# Editing a nanobody against a WYL domain-containing protein

The target was a WYL domain-containing protein from Candidatus Nitrososphaera evergladensis, possibly a single domain of it.

Target sequence: MAYVYHSIDEIIRAAIVSKNIIEFSYHNHDRIAEPHVYGIHNGRKQLLVYQIGGQSSSGNIPGWRRVNVDEMTSARITTQTFAGPRHYPSGQHGSFDEILAVVTYRDEIAE

Starting nanobody, numbered sequentially rather than by an antibody scheme: QVQLQESGGGLVQPGGSLRLSCAASGTTSSLLLMGWYRQAPGKERELVASILLGGLTKYAESVEGRFTISRDNVKNTLYLQMNSLKPEDTAMYYCRDMVTQSWGQGTQVTVSS

Backbone model:
Amino acid sequence: MAYVYHSIDEIIRAAIVSKNIIEFSYHNHDRIAEPHVYGIHNGRKQLLVYQIGGQSSSGNIPGWRRVNVDEMTSARITTQTFAGPRHYPSGQHGSFDEILAVVTYRDEIAE
Amino acid sequence: QVQLQESGGGLVQPGGSLRLSCAASGTTSSLLLMGWYRQAPGKERELVASILLGGLTKYAESVEGRFTISRDNVKNTLYLQMNSLKPEDTAMYYCRDMVTQSWGQGTQVTVSS
């Protein structure tokens, strides 16, 4: 097997482009989520996800979560897909200083 | 950065088959998400098929069941097996690294009686 480790950055970008559900561990919970907006805020890489499964100690599932990318572990792309952008996330979606990738209805990265 | 070169296009009769190849260079790593696109005269470029490194594939409805995308991670090469070709498959076919958004230069497929 020619096994190649991919960075979390590559995994997130690929999942956003292909609109695949991701699984990852975050703050000791396993999460199943749609990756929507990948960006930088206050010098940290963050991902806005719509969590559809797994566990969370804060908020309802399904629901929007903003996670620090450097705290995500065991990230992988699943076989499940999602349709694309949701109409309006619940609130403070626009607080990224820089956008790195945003999901679109087409299979490409929007900025 | 990554460089993509397609090959294997040509002229084929309806019902025939072709196998396209796309060699990737400029990197030693296998690419995470690759795809084939096509552009027919007067139309926008459209995604035909994509494949994740782990083998998960997607197909346009118009080619599902007839085309098969695959990859050889040792050779860093992407393939498109096209069976049961129809005149409407006539197009320039492009390989793409969908993470970096790099394009190949294209290979022409013409399906004509």
């Amino acid at each position: 097997m020619a096994y190649v480790y991919h960075s979390i950055d590559e995994i997130i970008r690929a999942a956003i482009v292909s609109k695949n559900i991701i699984e990852f561990s975050y703050h000791n919970h396993d999460r199943i989520a749609e990756p929507h907006v990948y960006g930088i805020h206050n010098g940290r890489k963050q991902l806005l996800v719509y969590q559809i499964g797994g566990q969370s100690s804060s908020g309802n599932i399904p629901g929007w979560r903003r996670v620090n990318v450097d705290e995500m572990t065991s990230a992988r792309i699943t076989t499940q897909t999602f349709a694309g952008p949701r109409h309006y996330p619940s609130g403070q979606h626009g607080s990224f200083d820089e956008i790195l990738a945003v999901v679109t209805y087409r299979d490409e990265i929007a900025e | 950065q990554v460089q993509l070169q397609e090959s294997g296009g040509g002229l084929v009769q309806p019902g025939g088959s072709l196998r396209l190849s796309c060699a990737a260079s400029g990197t030693t790593s296998s690419l995470l998400l690759m795809g084939w696109y096509r552009q027919a005269p007067g139309k926008e470029r459209e995604l035909v098929a994509s494949i994740l490194l782990g083998g998960l594939t997607k197909y346009a409805e118009s080619v599902e069941g007839r085309f098969t995308i695959s990859r050889d991670n040792v050779k860093n090469t992407l393939y498109l097996q096209m069976n049961s070709l129809k005149p409407e498959d006539t197009a320039m076919y492009y390989c793409r690294d969908m993470v970096t958004q790099s394009w190949g230069q294209g290979t022409q497929v013409t399906v004509s009686s």

All structures and effects on binding described here were computational predictions, and none was measured.

## Leu56Asn + Gln101Glu

Leu56Asn + Gln101Glu improved predicted affinity over the starting design, and this mutant became the current lead. In the binder's CDR2, Leu56 had rested against target Thr79, whereas the polar asparagine only brushed Thr79 and Asn20. In CDR3, Gln101 had grazed target Ile109, and the glutamate found no lasting partner.

Elsewhere, binder Leu32 gained contact with target Ile77, while binder Glu44 lost its salt bridge to target Arg106. The added hydrophobic packing may have helped, but neither edit could be credited alone.

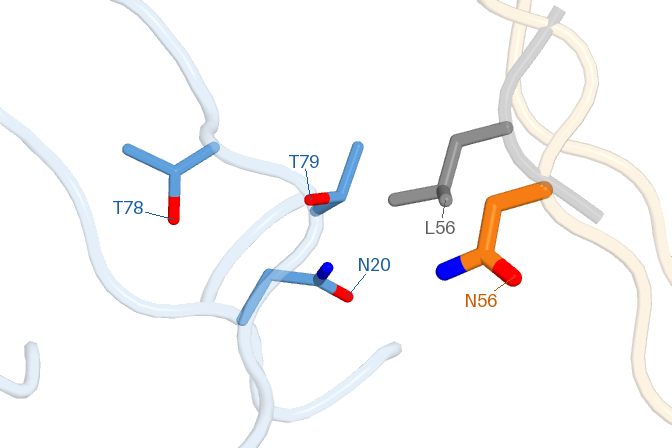
Leu56Asn is shown near target Asn20, Thr78 and Thr79, with the old side chain in gray, the new one in orange and target residues in blue. Dashes in these pictures mark polar contacts in a single prediction; some don't hold up in repeat predictions, and the text doesn't count them.

## Asn56Lys + Met98Gln

The predicted effect of Asn56Lys + Met98Gln was to weaken binding greatly. The mutant could not be placed reliably on the target, so its contacts were unknown. In the current lead, Asn56 lay lightly against target Asn20 and Thr79, and Met98 of CDR3 skimmed target Val17 and Ile109. A polar glutamine may have suited those greasy neighbors poorly, or the long, charged lysine may have been at fault.

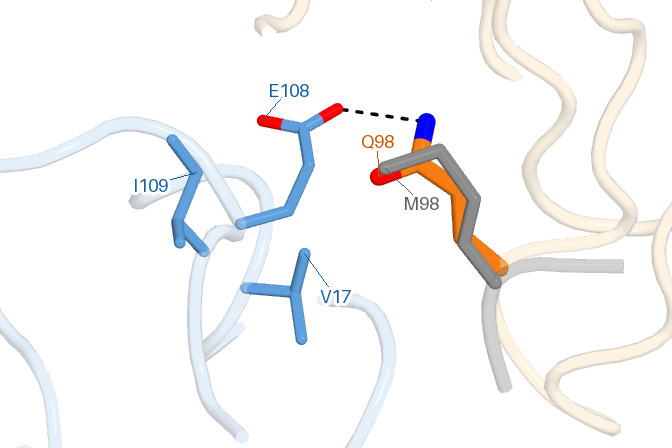
Met98Gln is shown with target Val17, Glu108 and Ile109.

## Leu32Tyr + Ser50Arg

The Leu32Tyr + Ser50Arg mutant was likely a far looser binder than the current lead, according to the prediction, and had no dependable bound structure. Leu32 of CDR1 had nestled among Glu10, Ile11 and Ala14 on a target helix and His6 and Ile77 in target loops. A rigid aromatic ring plausibly overfilled this space. Ser50 of CDR2 had made no regular contact, but arginine added bulk and charge that could also have interfered.

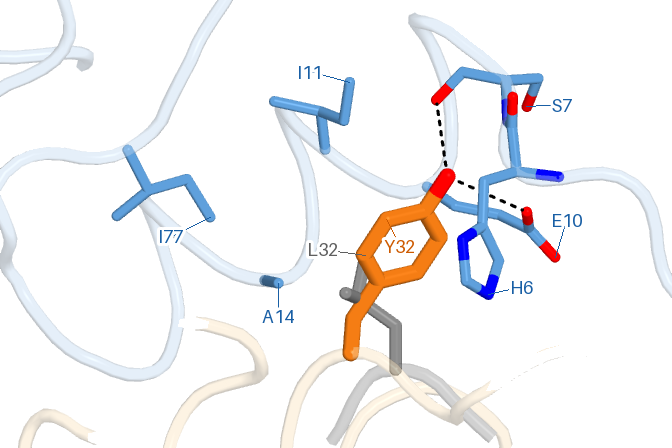
Leu32Tyr is shown among target His6, Glu10, Ile11, Ala14 and Ile77.

## Ser30Met + Leu32Asp

Ser30Met + Leu32Asp sharply reduced predicted affinity and left the binding arrangement uncertain. Ser30 of CDR1 had formed a backbone hydrogen bond with target His6, which need not depend on the side chain. Aspartate at 32 was the more obvious suspect, because it would place a negative charge against the target's nonpolar Ile11 and Ala14 and beside its acidic Glu10.

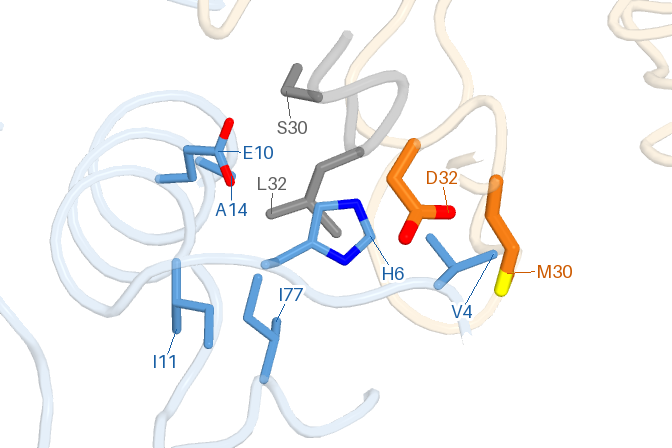
Leu32Asp and Ser30Met are laid onto the earlier design's pose, near target His6, Glu10, Ile11, Ala14 and Ile77.

## Leu52Val + Val99Ala

What Leu52Val + Val99Ala did to modelled binding was weaken it severely, and no trustworthy complex emerged. Leu52 of CDR2 had leaned on target Ile77, while Val99 of CDR3 had covered Glu10, Arg13 and Ala14 of the target helix. Both replacements were nonpolar but smaller, which suggested that hydrophobic character was not enough without the reach to meet the target.

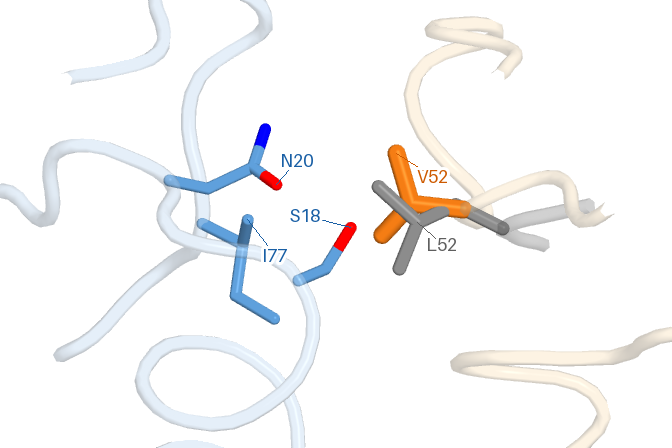
Leu52Val is shown beside target Ser18, Asn20 and Ile77.

## Leu33Gln + Leu52Ala

With Leu33Gln + Leu52Ala, the binder was expected to hold far more loosely than the current lead, and its position was unresolved. Leu33 of CDR1 had lain across Ala14, Val17 and Ser18 of the target helix. Glutamine would bring an amide to this largely nonpolar patch, while alanine at 52 would probably fall short of target Ile77. Either could have explained the loss.

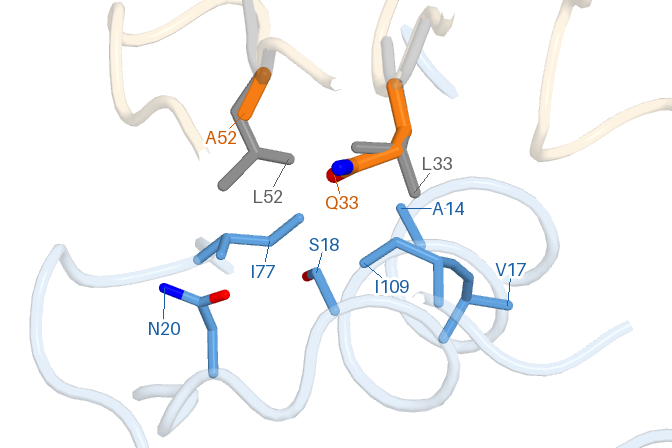
Leu33Gln and Leu52Ala are laid onto the earlier design's pose, near target Ala14, Val17, Ser18 and Ile77.

## Leu32Ile + Glu101Leu

Leu32Ile + Glu101Leu lowered predicted affinity, so the current lead was retained. Isoleucine, which branches closer to the backbone than leucine, kept the contacts with target His6, Glu10, Ile11 and Ala14 but no longer reached Ile77. Position 101 stayed clear of the target. Binder Val99 also lost contact with target Glu10, although framework Leu47 gained a backbone-to-backbone hydrogen bond with target Ile109. The lost packing may have outweighed that bond.

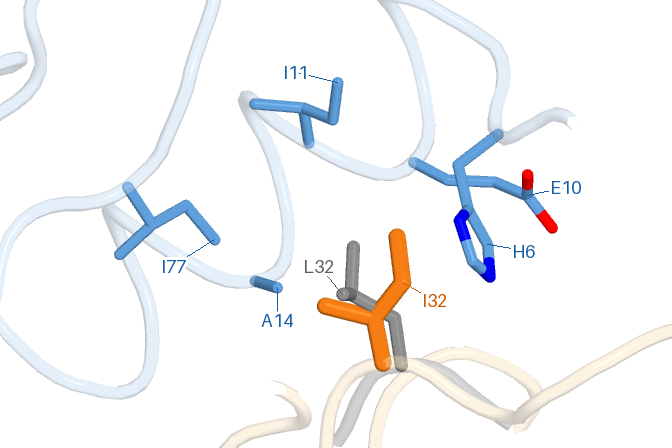
Leu32Ile is shown with target His6, Glu10, Ile11, Ala14 and Ile77.

## Arg96Asn + Val99Arg

The computed effect of Arg96Asn + Val99Arg was a large loss of binding, with no credible docking arrangement. Arginine at 99 might have paired with target Glu10, but it also replaced a compact side chain with a long, positive one beside target Arg13. Arg96 of CDR3 had made no persistent target contact, although its replacement could have altered the loop's shape.

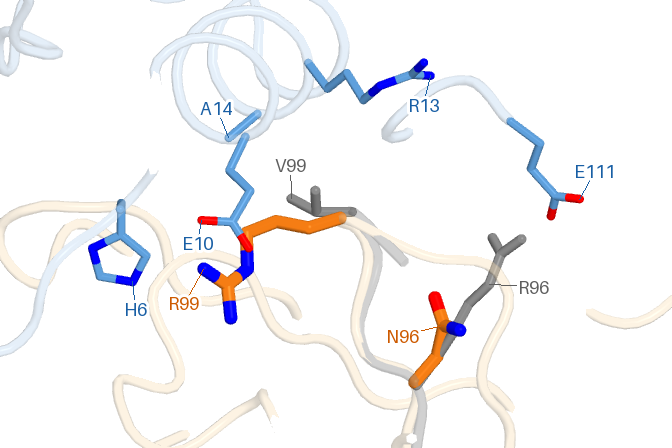
Val99Arg and Arg96Asn are laid onto the earlier design's pose, near target Glu10, Arg13 and Ala14.

## Thr28Ile + Leu33Thr

The Thr28Ile + Leu33Thr mutant was predicted to be much looser than the current lead, and its contacts could not be assigned. Thr28 of CDR1 had not engaged the target, which pointed tentatively to position 33. Threonine is shorter and more polar than leucine and would probably cover target Ala14 and Val17 less well.

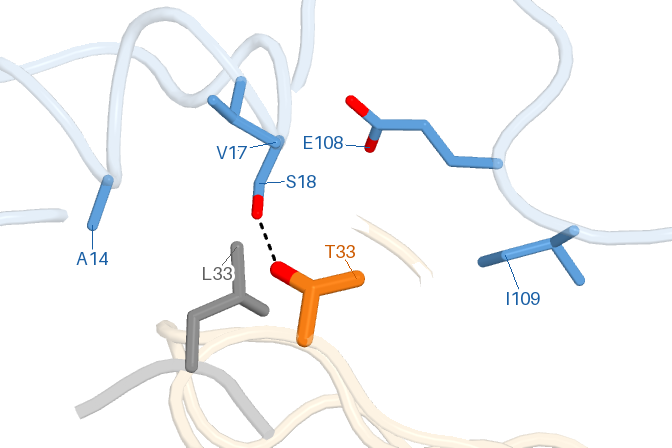
Leu33Thr is shown with target Ala14, Val17, Ser18, Glu108 and Ile109.

## Leu33Trp + Leu52Pro

Leu33Trp + Leu52Pro greatly weakened expected affinity and yielded no convincing complex. Tryptophan may have been too large for the space leucine occupied against target Ala14, Val17 and Ser18. Proline removed the side chain that had met target Ile77, and its ring could also have distorted the CDR2 backbone.

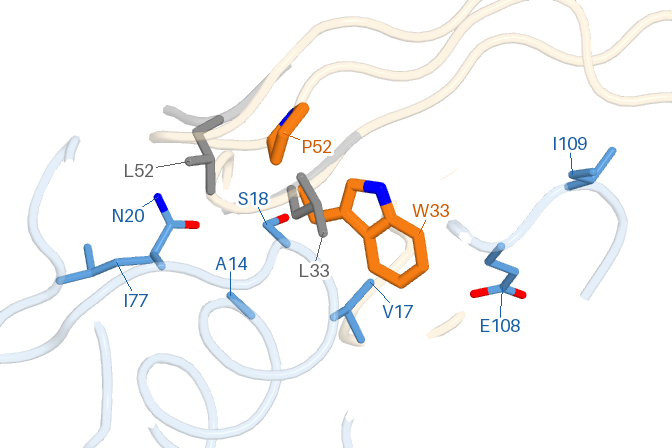
Leu33Trp and Leu52Pro are shown near target Ala14, Val17, Ser18, Asn20 and Ile77.

## Met98Leu + Glu101Leu

What Met98Leu + Glu101Leu did to predicted binding was weaken it. Leu98 sat more firmly on target Val17 than methionine had, but gave up the faint contact with Ile109. Position 101 again had no stable partner, and binder Ser30 lost its backbone hydrogen bond to target His6. Closer packing at one site may thus have come at a cost elsewhere.

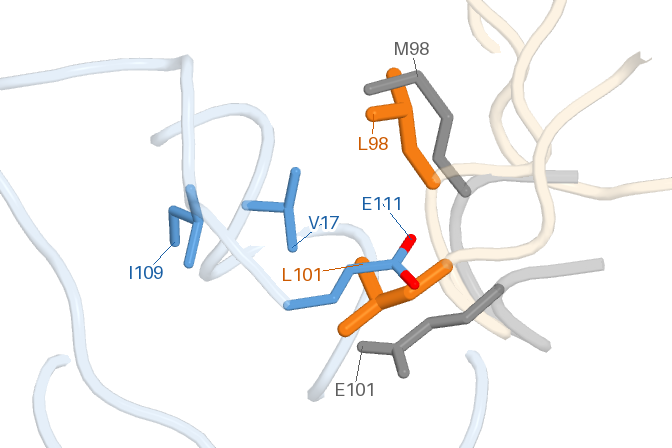
Met98Leu and Glu101Leu are shown with target Val17, Ile109 and Glu111.

## Thr28Ile + Leu33Val

Thr28Ile + Leu33Val gave a binder modelled as far looser than the current lead, without a settled position on the target. Valine resembles the earlier threonine in shape but lacks its hydroxyl, so polarity alone seemed an inadequate explanation. Position 33 may have needed leucine's length to span target Ala14, Val17 and Ser18. Both mutants carried Thr28Ile, however, so that edit could not be excluded as the cause.

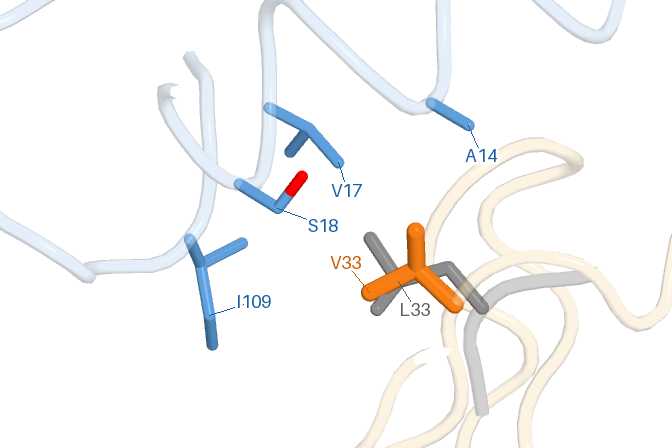
Leu33Val is shown beside target Ala14, Val17, Ser18 and Ile109.

## Ser50Val + Val99His

Ser50Val + Val99His caused a steep fall in predicted affinity, and the mutant's placement was unreliable. Histidine put a wider, polar ring where valine had fitted against target Glu10, Arg13 and Ala14. Together with the alanine and arginine mutants, this suggested a narrow tolerance at 99, although an indirect effect from position 50 remained possible.

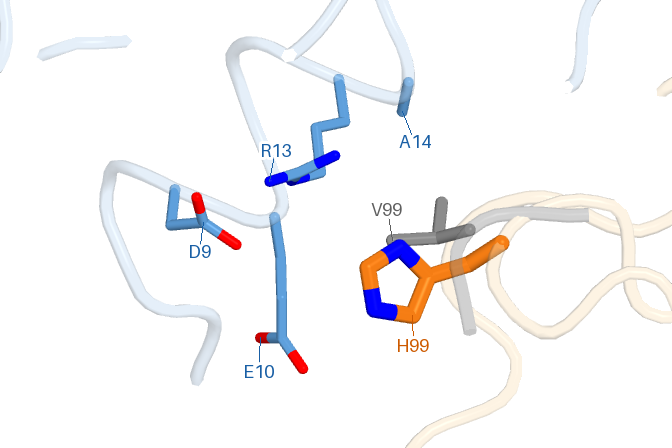
Val99His is shown with target Asp9, Glu10, Arg13 and Ala14.

## Leu33Tyr + Val99Trp

The expected effect of Leu33Tyr + Val99Trp was to weaken binding drastically, and no well-defined complex was obtained. Binder Leu33 and Val99 had both touched target Ala14, whose small side chain lets a partner approach the helix closely. Large aromatic rings at these positions may have crowded the site and held the binder away.

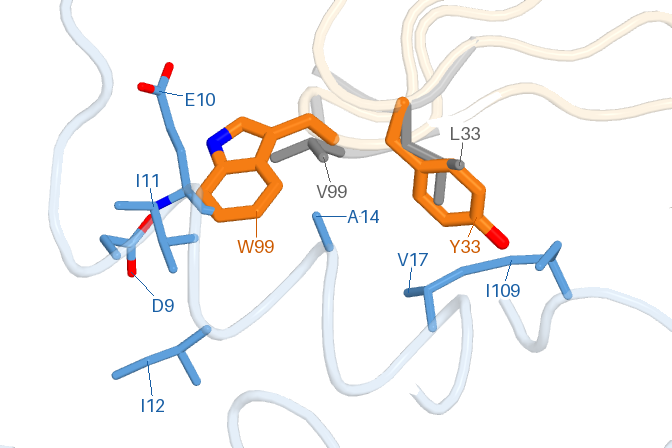
Val99Trp and Leu33Tyr are laid onto the earlier design's pose, near target Glu10, Ile11, Ala14 and Val17.

## Leu32Ile + Met98Leu

The Leu32Ile + Met98Leu mutant was predicted to be looser than the current lead, which again stayed in place. Ile32 retained target His6, Glu10 and Ala14 but lost both Ile11 and Ile77, while Leu98 settled on target Val17. Reduced hydrophobic contact at 32 was a plausible cause, although the two edits were not separated.

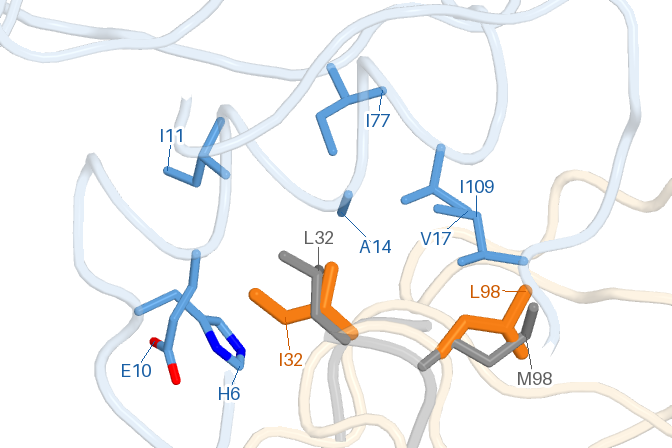
Leu32Ile and Met98Leu are shown among target His6, Glu10, Ile11, Ala14, Val17 and Ile77.

## Ser29Leu + Leu53Ser

Ser29Leu + Leu53Ser raised predicted affinity, and this mutant became the current lead. Position 29 in CDR1 made no sustained target contact before or after, and Ser53 in CDR2 only grazed target His6, as leucine had.

The binder as a whole shifted, however. Its Ser30 exchanged the backbone hydrogen bond to target His6 for a hydrogen bond to Glu10, and its Leu32 moved off target Ile77. The contacts of the edited residues did not explain the gain, which may have come from this repositioning.

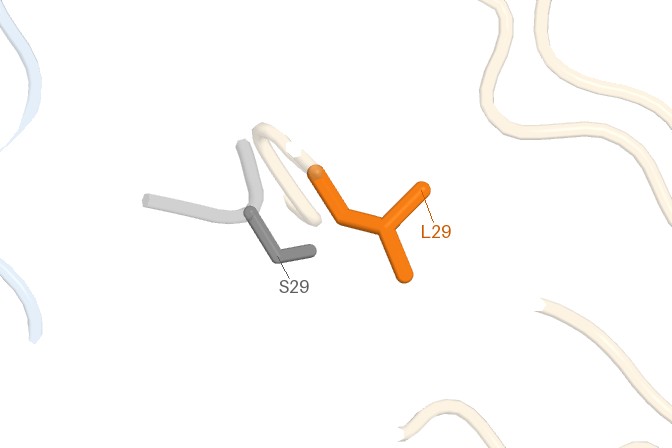
Ser29Leu is shown with no target residue close enough to be drawn.

## Leu31Lys + Leu32Ile

The computed effect of Leu31Lys + Leu32Ile was to strengthen binding, and both edits were carried forward. Lys31 of CDR1 touched target His6 only lightly, as leucine had, and Ile32 preserved the packing on target His6, Glu10, Ile11 and Ala14. Framework Tyr37 gained contact with target Glu108 and binder Ser53 closed on His6, while binder Ser30 lost its hydrogen bond to Glu10.

Leu32Ile had appeared earlier in two mutants with weaker predicted binding. Here the contact with target Ile77 was already gone, so isoleucine may have had less to lose. Lys31 could equally have supplied the benefit.

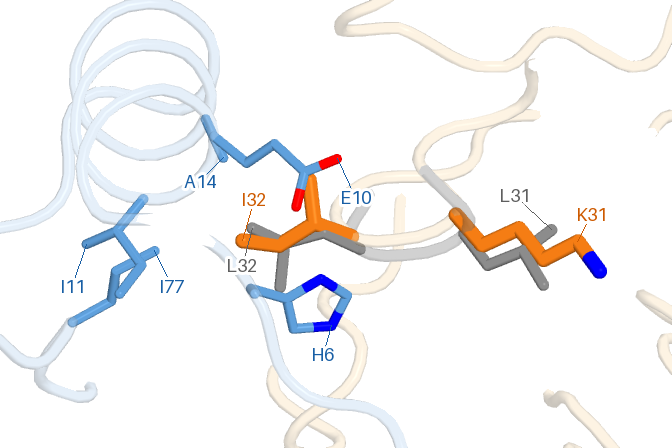
Leu32Ile and Leu31Lys are shown near target His6, Glu10, Ile11, Ala14 and Ile77.

## The resulting design

The best design carried Ser29Leu + Leu31Lys + Leu32Ile + Leu53Ser + Leu56Asn + Gln101Glu. Its interface was modelled with confidence, and its predicted binding was far better than that of the starting nanobody.

Final sequence: QVQLQESGGGLVQPGGSLRLSCAASGTTLSKILMGWYRQAPGKERELVASILSGGNTKYAESVEGRFTISRDNVKNTLYLQMNSLKPEDTAMYYCRDMVTESWGQGTQVTVSS

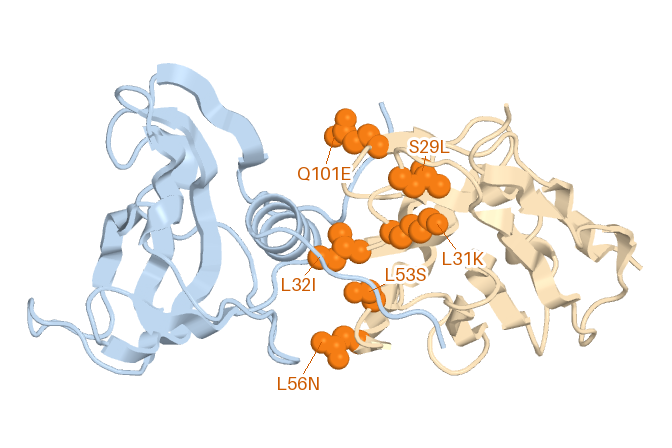
The whole final complex is shown with the target in pale blue, the binder in pale orange and the side chains that differ from the start as orange spheres.

## What the target wanted from a binder

The predictions favored medium-sized aliphatic side chains against the target helix from Glu10 to Ser18. In the best design, binder Ile32 met target His6, Glu10, Ile11 and Ala14, while Leu33 covered Ala14, Val17 and Ser18. Binder Val99 lay on Arg13 and Ala14, Met98 on Val17 and Glu108, and Leu52 on the loop residue Ile77. Either leucine or isoleucine could serve at 32, apparently depending on the pose and accompanying edits.

Around this core, the predictions accommodated small polar residues. Binder Ser53 hydrogen-bonded to target His6, Ser30 rested on Glu10, and Asn56 on Thr79. The framework also took part, with Tyr37, Val74 and Trp103 against target Glu108, Met1 and Ala110, respectively.

The predictions disfavored aromatic or charged residues at 32 and 99, polar or aromatic residues at 33, and shorter side chains at 33, 52 and 99. Mutants with leucine at 98 or 101 also fared worse. Because every edit was made in a pair, these preferences remained inferences, but the pattern favored preserving the aliphatic core and varying the positions around it.